The target was a bacterial CBS domain-containing protein.

Target sequence: MRATVAPIERFMSSVLVVIAPEQPLLEAARLMRLHSIRHLPVVQKGKLVGILSQRDVHLLETLDDVDPARVLVEEAMVRDLYTVEPDEPIDHVASQMAERRIGTAVVAHGPKLLGLFTTTDALRALAAYAIAGEVPGGDEAME

Starting nanobody, numbered sequentially along the chain: DVQLVESGGGLVQPGGSLRLSCAASESLSRISTMAWYRQGPGEQRELVAVILRSGRTGYADSVKGRFTISRDNAKNMVYLLMSNLRPEDTAVYYCNRLGGDPWGQGTQVTVSS

Predicted structure:
Amino acid sequence: MRATVAPIERFMSSVLVVIAPEQPLLEAARLMRLHSIRHLPVVQKGKLVGILSQRDVHLLETLDDVDPARVLVEEAMVRDLYTVEPDEPIDHVASQMAERRIGTAVVAHGPKLLGLFTTTDALRALAAYAIAGEVPGGDEAME
Amino acid sequence: DVQLVESGGGLVQPGGSLRLSCAASESLSRISTMAWYRQGPGEQRELVAVILRSGRTGYADSVKGRFTISRDNAKNMVYLLMSNLRPEDTAVYYCNRLGGDPWGQGTQVTVSS
Repeated sequence: MRATVAPIERFMSSVLVVIAPEQPLLEAARLMRLHSIRHLPVVQKGKLVGILSQRDVHLLETLDDVDPARVLVEEAMVRDLYTVEPDEPIDHVASQMAERRIGTAVVAHGPKLLGLFTTTDALRALAAYAIAGEVPGGDEAME
Repeated sequence: DVQLVESGGGLVQPGGSLRLSCAASESLSRISTMAWYRQGPGEQRELVAVILRSGRTGYADSVKGRFTISRDNAKNMVYLLMSNLRPEDTAVYYCNRLGGDPWGQGTQVTVSS
């Protein structure tokens, strides 16, 4: 039985690309495909203002009278963000995401965006634990 | 958290009209896009209509021209005016943000003679 729980930063996805809220949804979709990401942080004047998900973009695209080239990112982004510190234990974050039905947690330290923790990241963490027989992140391995 | 309460459903005859209402929590003003969904018996929940913060609307082909979505941000309300109802519109109707979770209880609409 493991007593140590890994911090969320061990399993989070790094933020490589962001988008501005006034950019078209079509550009967000292109960036998601280009970078193979399903969530895109929305940043205005250095501040995180929302998260855009590929699922939400795809839902809008099912409606023929909604043109992604004319819809702005800010119109489709989620503004109510769940933000956690990088040292937050992964079991607490995952439990909060399940209870509140949140698909993405923002990992930040003060104003600095460090990464995202998605349901996909949670599945990867689960798979890693199942393969290793342990919860990663409690070990101080020599590398 | 966003809390959503749907109302206005009922039993109507084909060709009839209903207006659905969605009362959302006071944090709704922070949500960009609101939507109505529906779920028929044994079916997946499907997107019916959206209204963006700009007031732009979008509709599924099956309801276009018959349904009208609107919102009142001051009252935290979203509406779905349904006209010329058909038996295939029978479903539980849900309001949420686009791609939303959690869901309210929904409101039953039954179109039957």

All structures and effects on binding described here came from computational prediction, not from experiment.

## Candidate 1

With isoleucine in place of Leu52 in CDR2, the nanobody was predicted to bind far worse than the starting design. Both side chains rested against the target's Val71 and Glu75, so the contacts did not explain the drop. Branching closer to the backbone may have suited this site poorly.

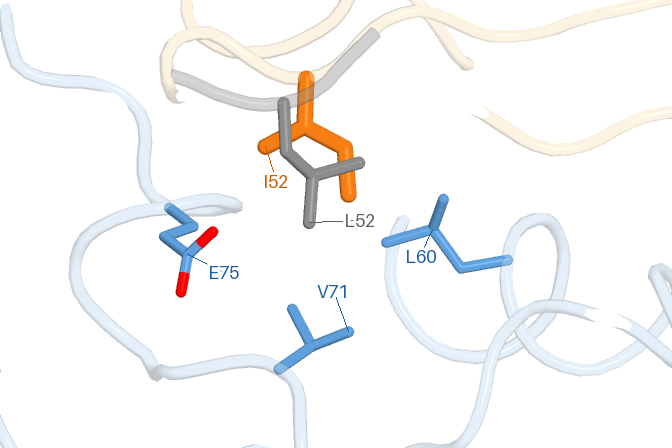
Isoleucine in place of Leu52 near target Leu60, Val71 and Glu75, with the old side chain gray, the new one orange and target residues blue. Throughout, dashed lines are the polar contacts of just the one model drawn; the text goes by what most predictions agree on, which may be fewer bonds.

## Candidate 2

Proline in place of Tyr59 (CDR2), with alanine in place of Leu98 (CDR3), was predicted to be very harmful. Tyr59 had hydrogen-bonded through its backbone to target Asp65, and Leu98 had lain against target Asp56, Leu59 and Leu60. No reliable binding arrangement emerged. Proline lacks a backbone NH and alanine covers little surface, so either could have been responsible.

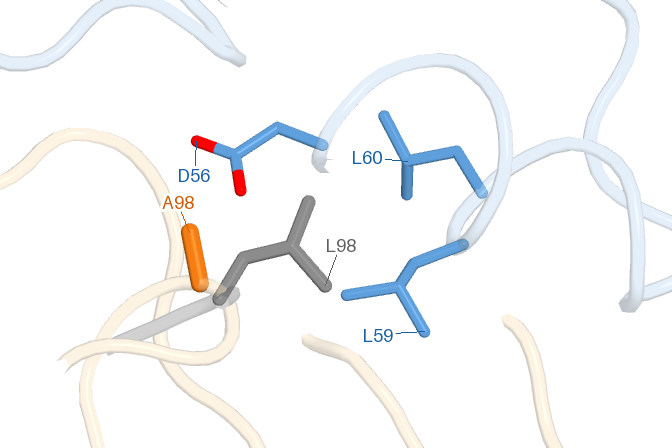
Alanine in place of Leu98, overlaid on the earlier pose beside target Asp56, Leu59 and Leu60.

## Candidate 3

Lysine in place of Arg30 (CDR1) and arginine in place of Asp101 (CDR3) were together predicted to be neutral. Arg30 had made no stable contact, and lysine only grazed target Arg79. The binder's Asp101 had leaned on the target's Arg101, which its replacement merely brushed.

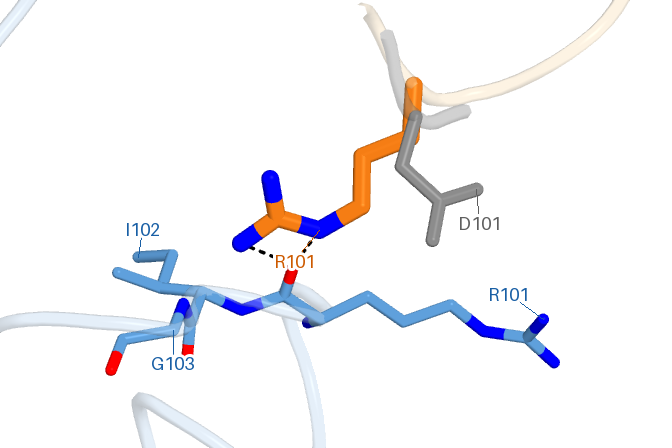
Arginine in place of binder Asp101, with target Arg101, Ile102 and Gly103.

## Candidate 4

This candidate, with threonine in place of Gly58 (CDR2) and methionine in place of Arg97 (CDR3), was predicted to bind much more weakly. Gly58 had skimmed target Leu63, Asp65 and Val66, while Arg97 had formed a salt bridge with target Asp56. The complex could no longer be modelled with confidence. Crowding at 58 and the missing charge at 97 were both plausible causes.

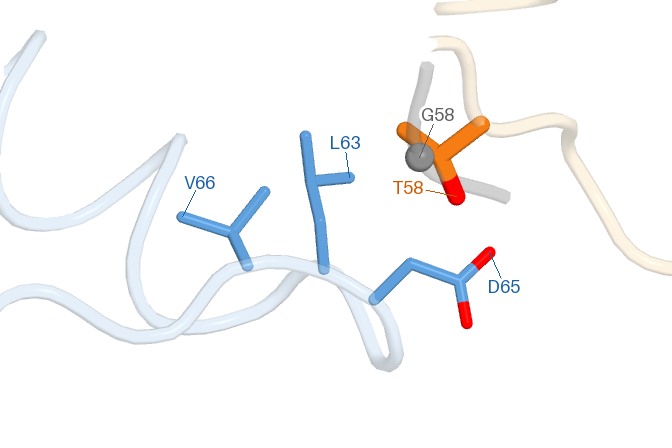
Threonine in place of Gly58, with target Leu63, Asp65 and Val66.

## Candidate 5

Histidine in place of Ser32 (CDR1) and tryptophan in place of Asp101 left predicted binding about the same. Serine had just reached target Glu75, whereas histidine hydrogen-bonded to the backbone of target Arg79. Tryptophan spread across target Arg100 and Arg101. The binder's Gly99 lost its backbone hydrogen bond to target Arg55, perhaps offsetting these gains.

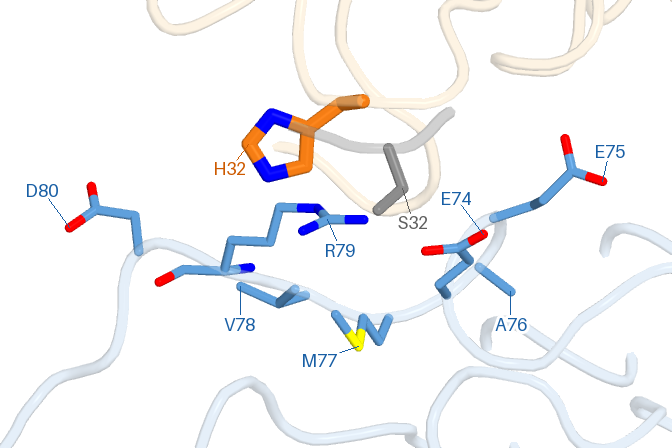
Histidine in place of Ser32, beside the target stretch from Glu74 to Asp80.

## Candidate 6

Proline in place of Gly100 in CDR3 was predicted to be harmful. Glycine had no lasting contact, and proline lightly touched target Arg101. Elsewhere, binder Lys64 met target Asp65, and binder Arg97 gained a salt bridge with target Asp80. These gains did not account for the decline, but the loop may have needed glycine's flexibility.

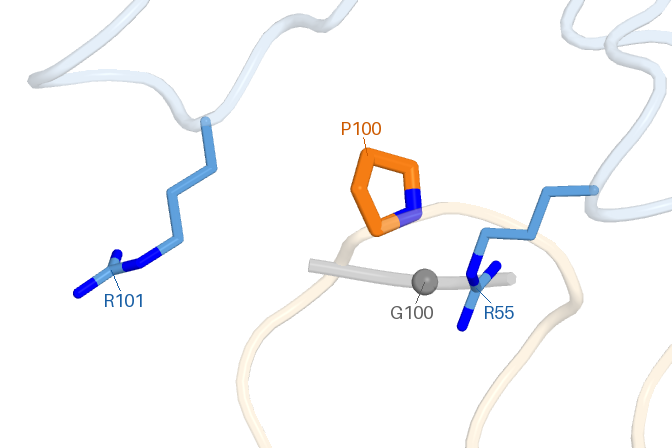
Proline in place of Gly100, with target Arg55 and Arg101.

## Candidate 7

With aspartate in place of Arg56 in CDR2, the nanobody was predicted to bind worse. Arginine's hydrogen bond to the backbone of target Arg70 dwindled to a faint contact. Binder Leu52 and Ser54 both let go of target Glu75, and binder Leu98 lost target Asp56. A new negative charge near Glu75 probably unsettled the loop.

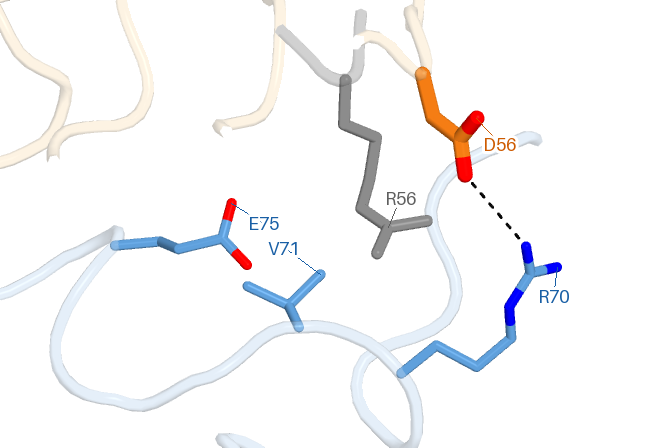
Aspartate in place of binder Arg56, with target Arg70, Val71 and Glu75.

## Candidate 8

Asparagine in place of Arg56 was predicted to be harmless. It too gave up the hydrogen bond to target Arg70, and it formed no consistent contact of its own. That bond therefore seemed dispensable, pointing to charge as aspartate's problem.

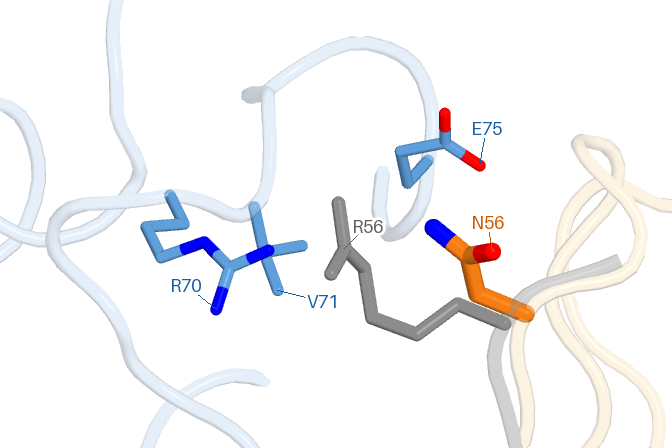
Asparagine in place of binder Arg56, with target Arg70, Val71 and Glu75.

## Candidate 9

Valine in place of Ser54 (CDR2) and proline in place of Leu98 were predicted to weaken binding greatly. No dependable pose was found. Valine lacked the hydroxyl that had bonded to target Glu75, and proline had less reach than leucine toward target Asp56, Leu59 and Leu60. The two effects could not be separated.

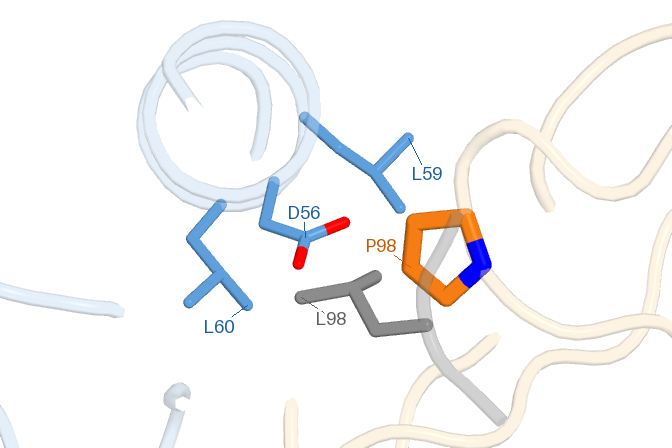
Proline in place of Leu98, with target Asp56, Leu59 and Leu60.

## Candidate 10

Glycine in place of Asp101 made little difference to predicted binding. Contact with the target's Arg101 disappeared, while binder Lys64 settled against target Asp65. Together with the arginine and tryptophan variants, this suggested that binder position 101 contributed little.

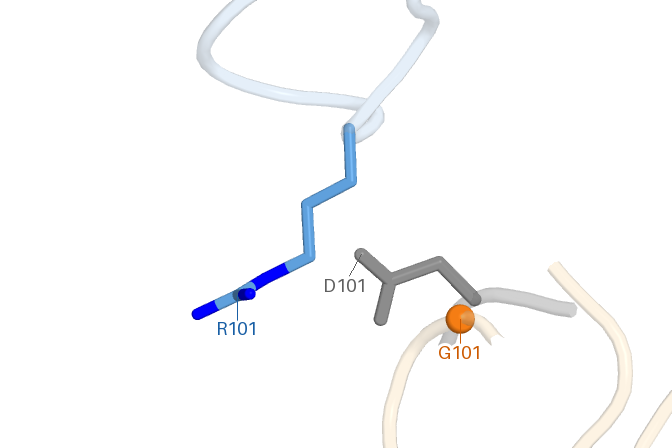
Glycine in place of binder Asp101, with target Arg101.

## Candidate 11

With glycine in place of Ser32 and threonine in place of Arg53 (CDR2), the nanobody was predicted to bind better. Position 32 lost its marginal contact with target Glu75. Arg53 had held a positive charge close to target Arg79, whereas neutral threonine just touched Glu75. Relief of repulsion was a likely explanation, although neither edit was tried alone. This candidate replaced the starting design as the running best.

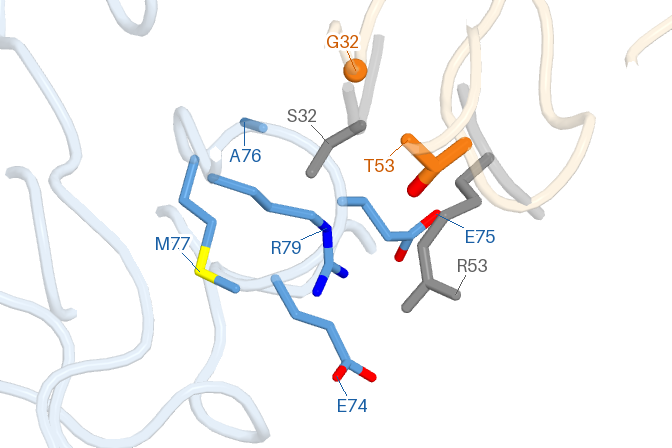
Threonine in place of Arg53 and glycine in place of Ser32, with target Glu74 to Met77 and Arg79.

## Candidate 12

Phenylalanine in place of Ser29 in CDR1 was predicted to be helpful. Serine had not engaged the target, but the ring lay against target Arg79, a favorable pairing for an aromatic side chain. The neighboring binder Arg30 gained backbone-to-backbone hydrogen bonds with target Arg79 and Asp80, plus a salt bridge with Asp80. This anchoring apparently outweighed two losses: binder Thr33's bond to the backbone of target Glu75, and binder Leu52's contact with target Val71. The edit joined the running best.

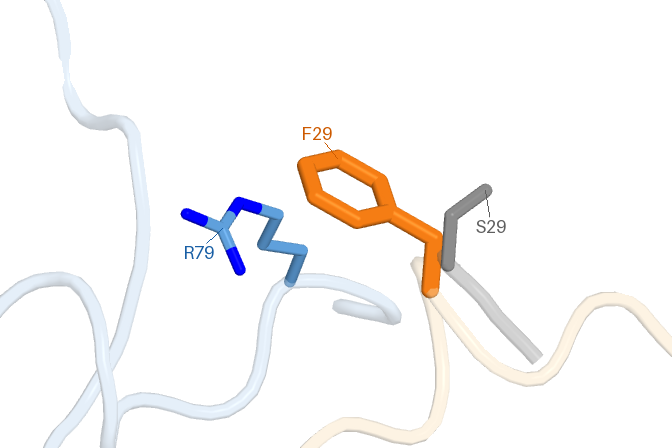
Phenylalanine in place of Ser29, with target Arg79.

## Candidate 13

With phenylalanine in place of Leu98, the nanobody was predicted to bind more weakly than the running best. The ring kept leucine's contacts with target Asp56, Leu59 and Leu60 and added Ala76, but the binder shifted. Its Thr33 and Leu52 recovered their earlier contacts and Thr53 formed a backbone hydrogen bond to target Glu75, while Phe29 left target Arg79 and Arg30 lost its backbone pairing there. The extra bulk seemed to have displaced CDR1.

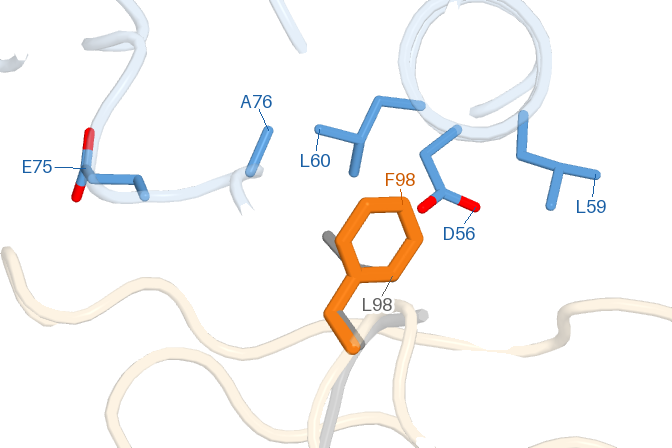
Phenylalanine in place of Leu98, with the old binder overlaid on the new pose, beside target Asp56, Leu59, Leu60, Glu75 and Ala76.

## Candidate 14

Arginine in place of Gly99 in CDR3 was predicted to be harmful. Glycine had sat lightly against target Arg55, Asp56 and Leu59, and arginine made a backbone hydrogen bond to Arg55. However, binder Arg97 lost its salt bridge with target Asp56, and binder Thr53 lost its bonds to the backbone of target Glu75. A long, charged side chain may have been hard to accommodate here.

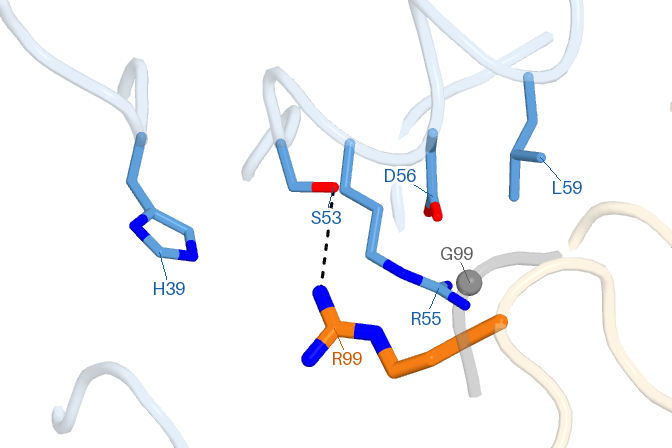
Arginine in place of Gly99, with target His39, Ser53, Arg55, Asp56 and Leu59.

## Candidate 15

Alanine in place of Phe29, with valine in place of Thr33 (CDR1), was predicted to bind about as well as the running best. Alanine kept only a trace of the ring's contact with target Arg79. Threonine had grazed target Glu75 and Ala76, whereas valine nestled against Ala76, and binder Leu52 regained target Val71. Either this nonpolar packing compensated, or the ring itself was not essential.

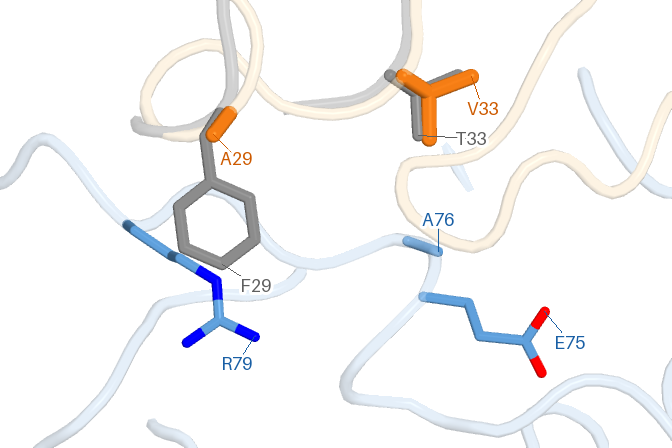
Valine in place of Thr33 and alanine in place of Phe29, with target Glu75, Ala76 and Arg79.

## Candidate 16

Tryptophan in place of Leu52 and histidine in place of Gly58 were predicted to be severely harmful. Leucine had rested on target Glu75, and glycine had lain just within reach of target Leu63, Asp65 and Val66. With both enlarged, the binder found no credible placement. Either ring could have crowded the CDR2 face.

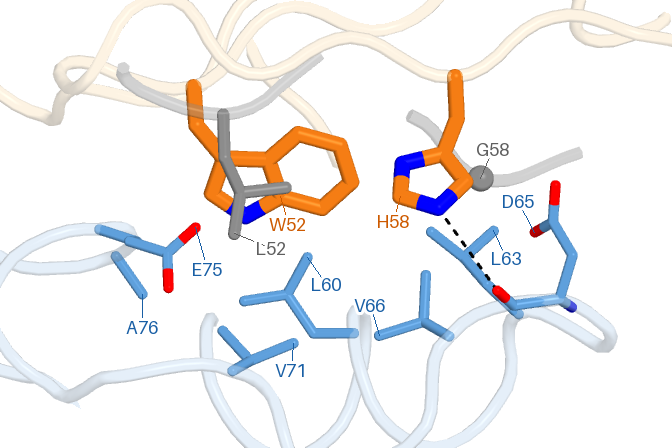
Tryptophan in place of Leu52 and histidine in place of Gly58, with target Leu60, Leu63, Asp65, Val66, Val71 and Glu75.

## Candidate 17

With isoleucine in place of Leu28 and tyrosine in place of Phe29, both in CDR1, the nanobody was predicted to bind more tightly. Neither residue at 28 held a contact with the target. Tyrosine preserved the packing against target Arg79 and added a hydrogen bond to it. That bond plausibly helped, though an indirect effect of isoleucine could not be excluded. Both edits were carried forward.

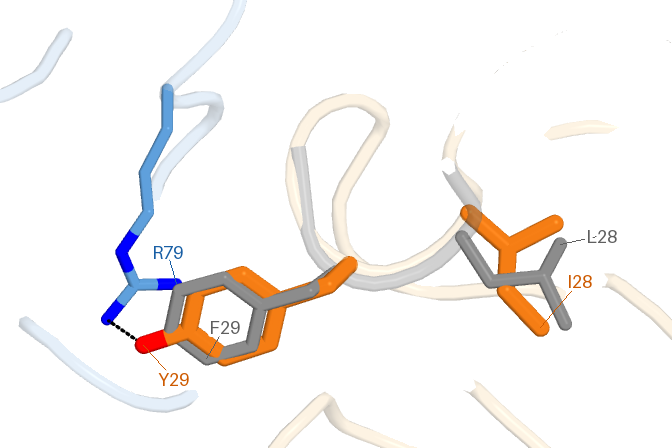
Tyrosine in place of Phe29 and isoleucine in place of Leu28, with target Arg79.

## The best design and what the predictions favored

Candidate 17 was the best overall and was predicted to bind far better than the starting design, with a confidently modelled interface. It carried Ile28, Tyr29, Gly32 and Thr53.

Final sequence: DVQLVESGGGLVQPGGSLRLSCAASESIYRIGTMAWYRQGPGEQRELVAVILTSGRTGYADSVKGRFTISRDNAKNMVYLLMSNLRPEDTAVYYCNRLGGDPWGQGTQVTVSS

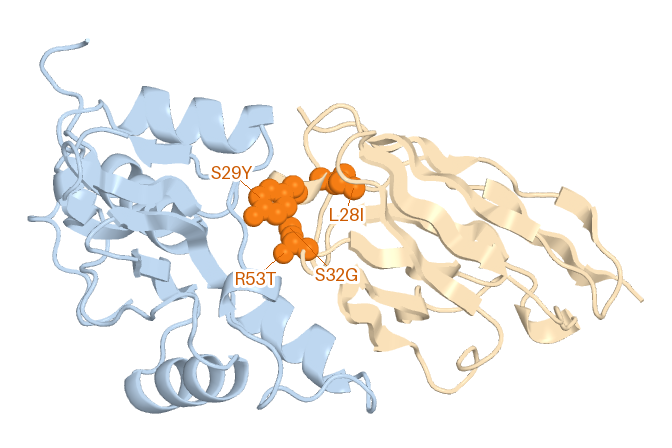
The final complex, with the target pale blue, the binder pale orange and side chains that differ from the start as orange spheres.

Along the target's Arg79 and Asp80, the predictions favored an aromatic residue at binder position 29, with tyrosine in the best design, and Arg30 supplying backbone bonds and a salt bridge. Target Glu75 was held by binder Leu52, the small polar Thr53 and Ser54, and a salt bridge from Arg56, although asparagine had been tolerated there earlier.

The target's Leu59, Leu60 and Leu63 patch suited moderately sized nonpolar side chains, provided by binder Leu47, Val50 and Leu98. Beside it, binder Arg97 paired with target Asp56, and the backbone of binder Tyr59 bonded to target Asp65. Binder position 101 was permissive.

On the binder, the predictions argued against isoleucine at 52, a negative charge at 56, phenylalanine at 98, arginine at 99 and proline at 100. On the weaker evidence of paired edits, they also favored keeping glycine at 58, leaving Leu98 unshortened and avoiding a positive charge at 53, next to the target's Arg79.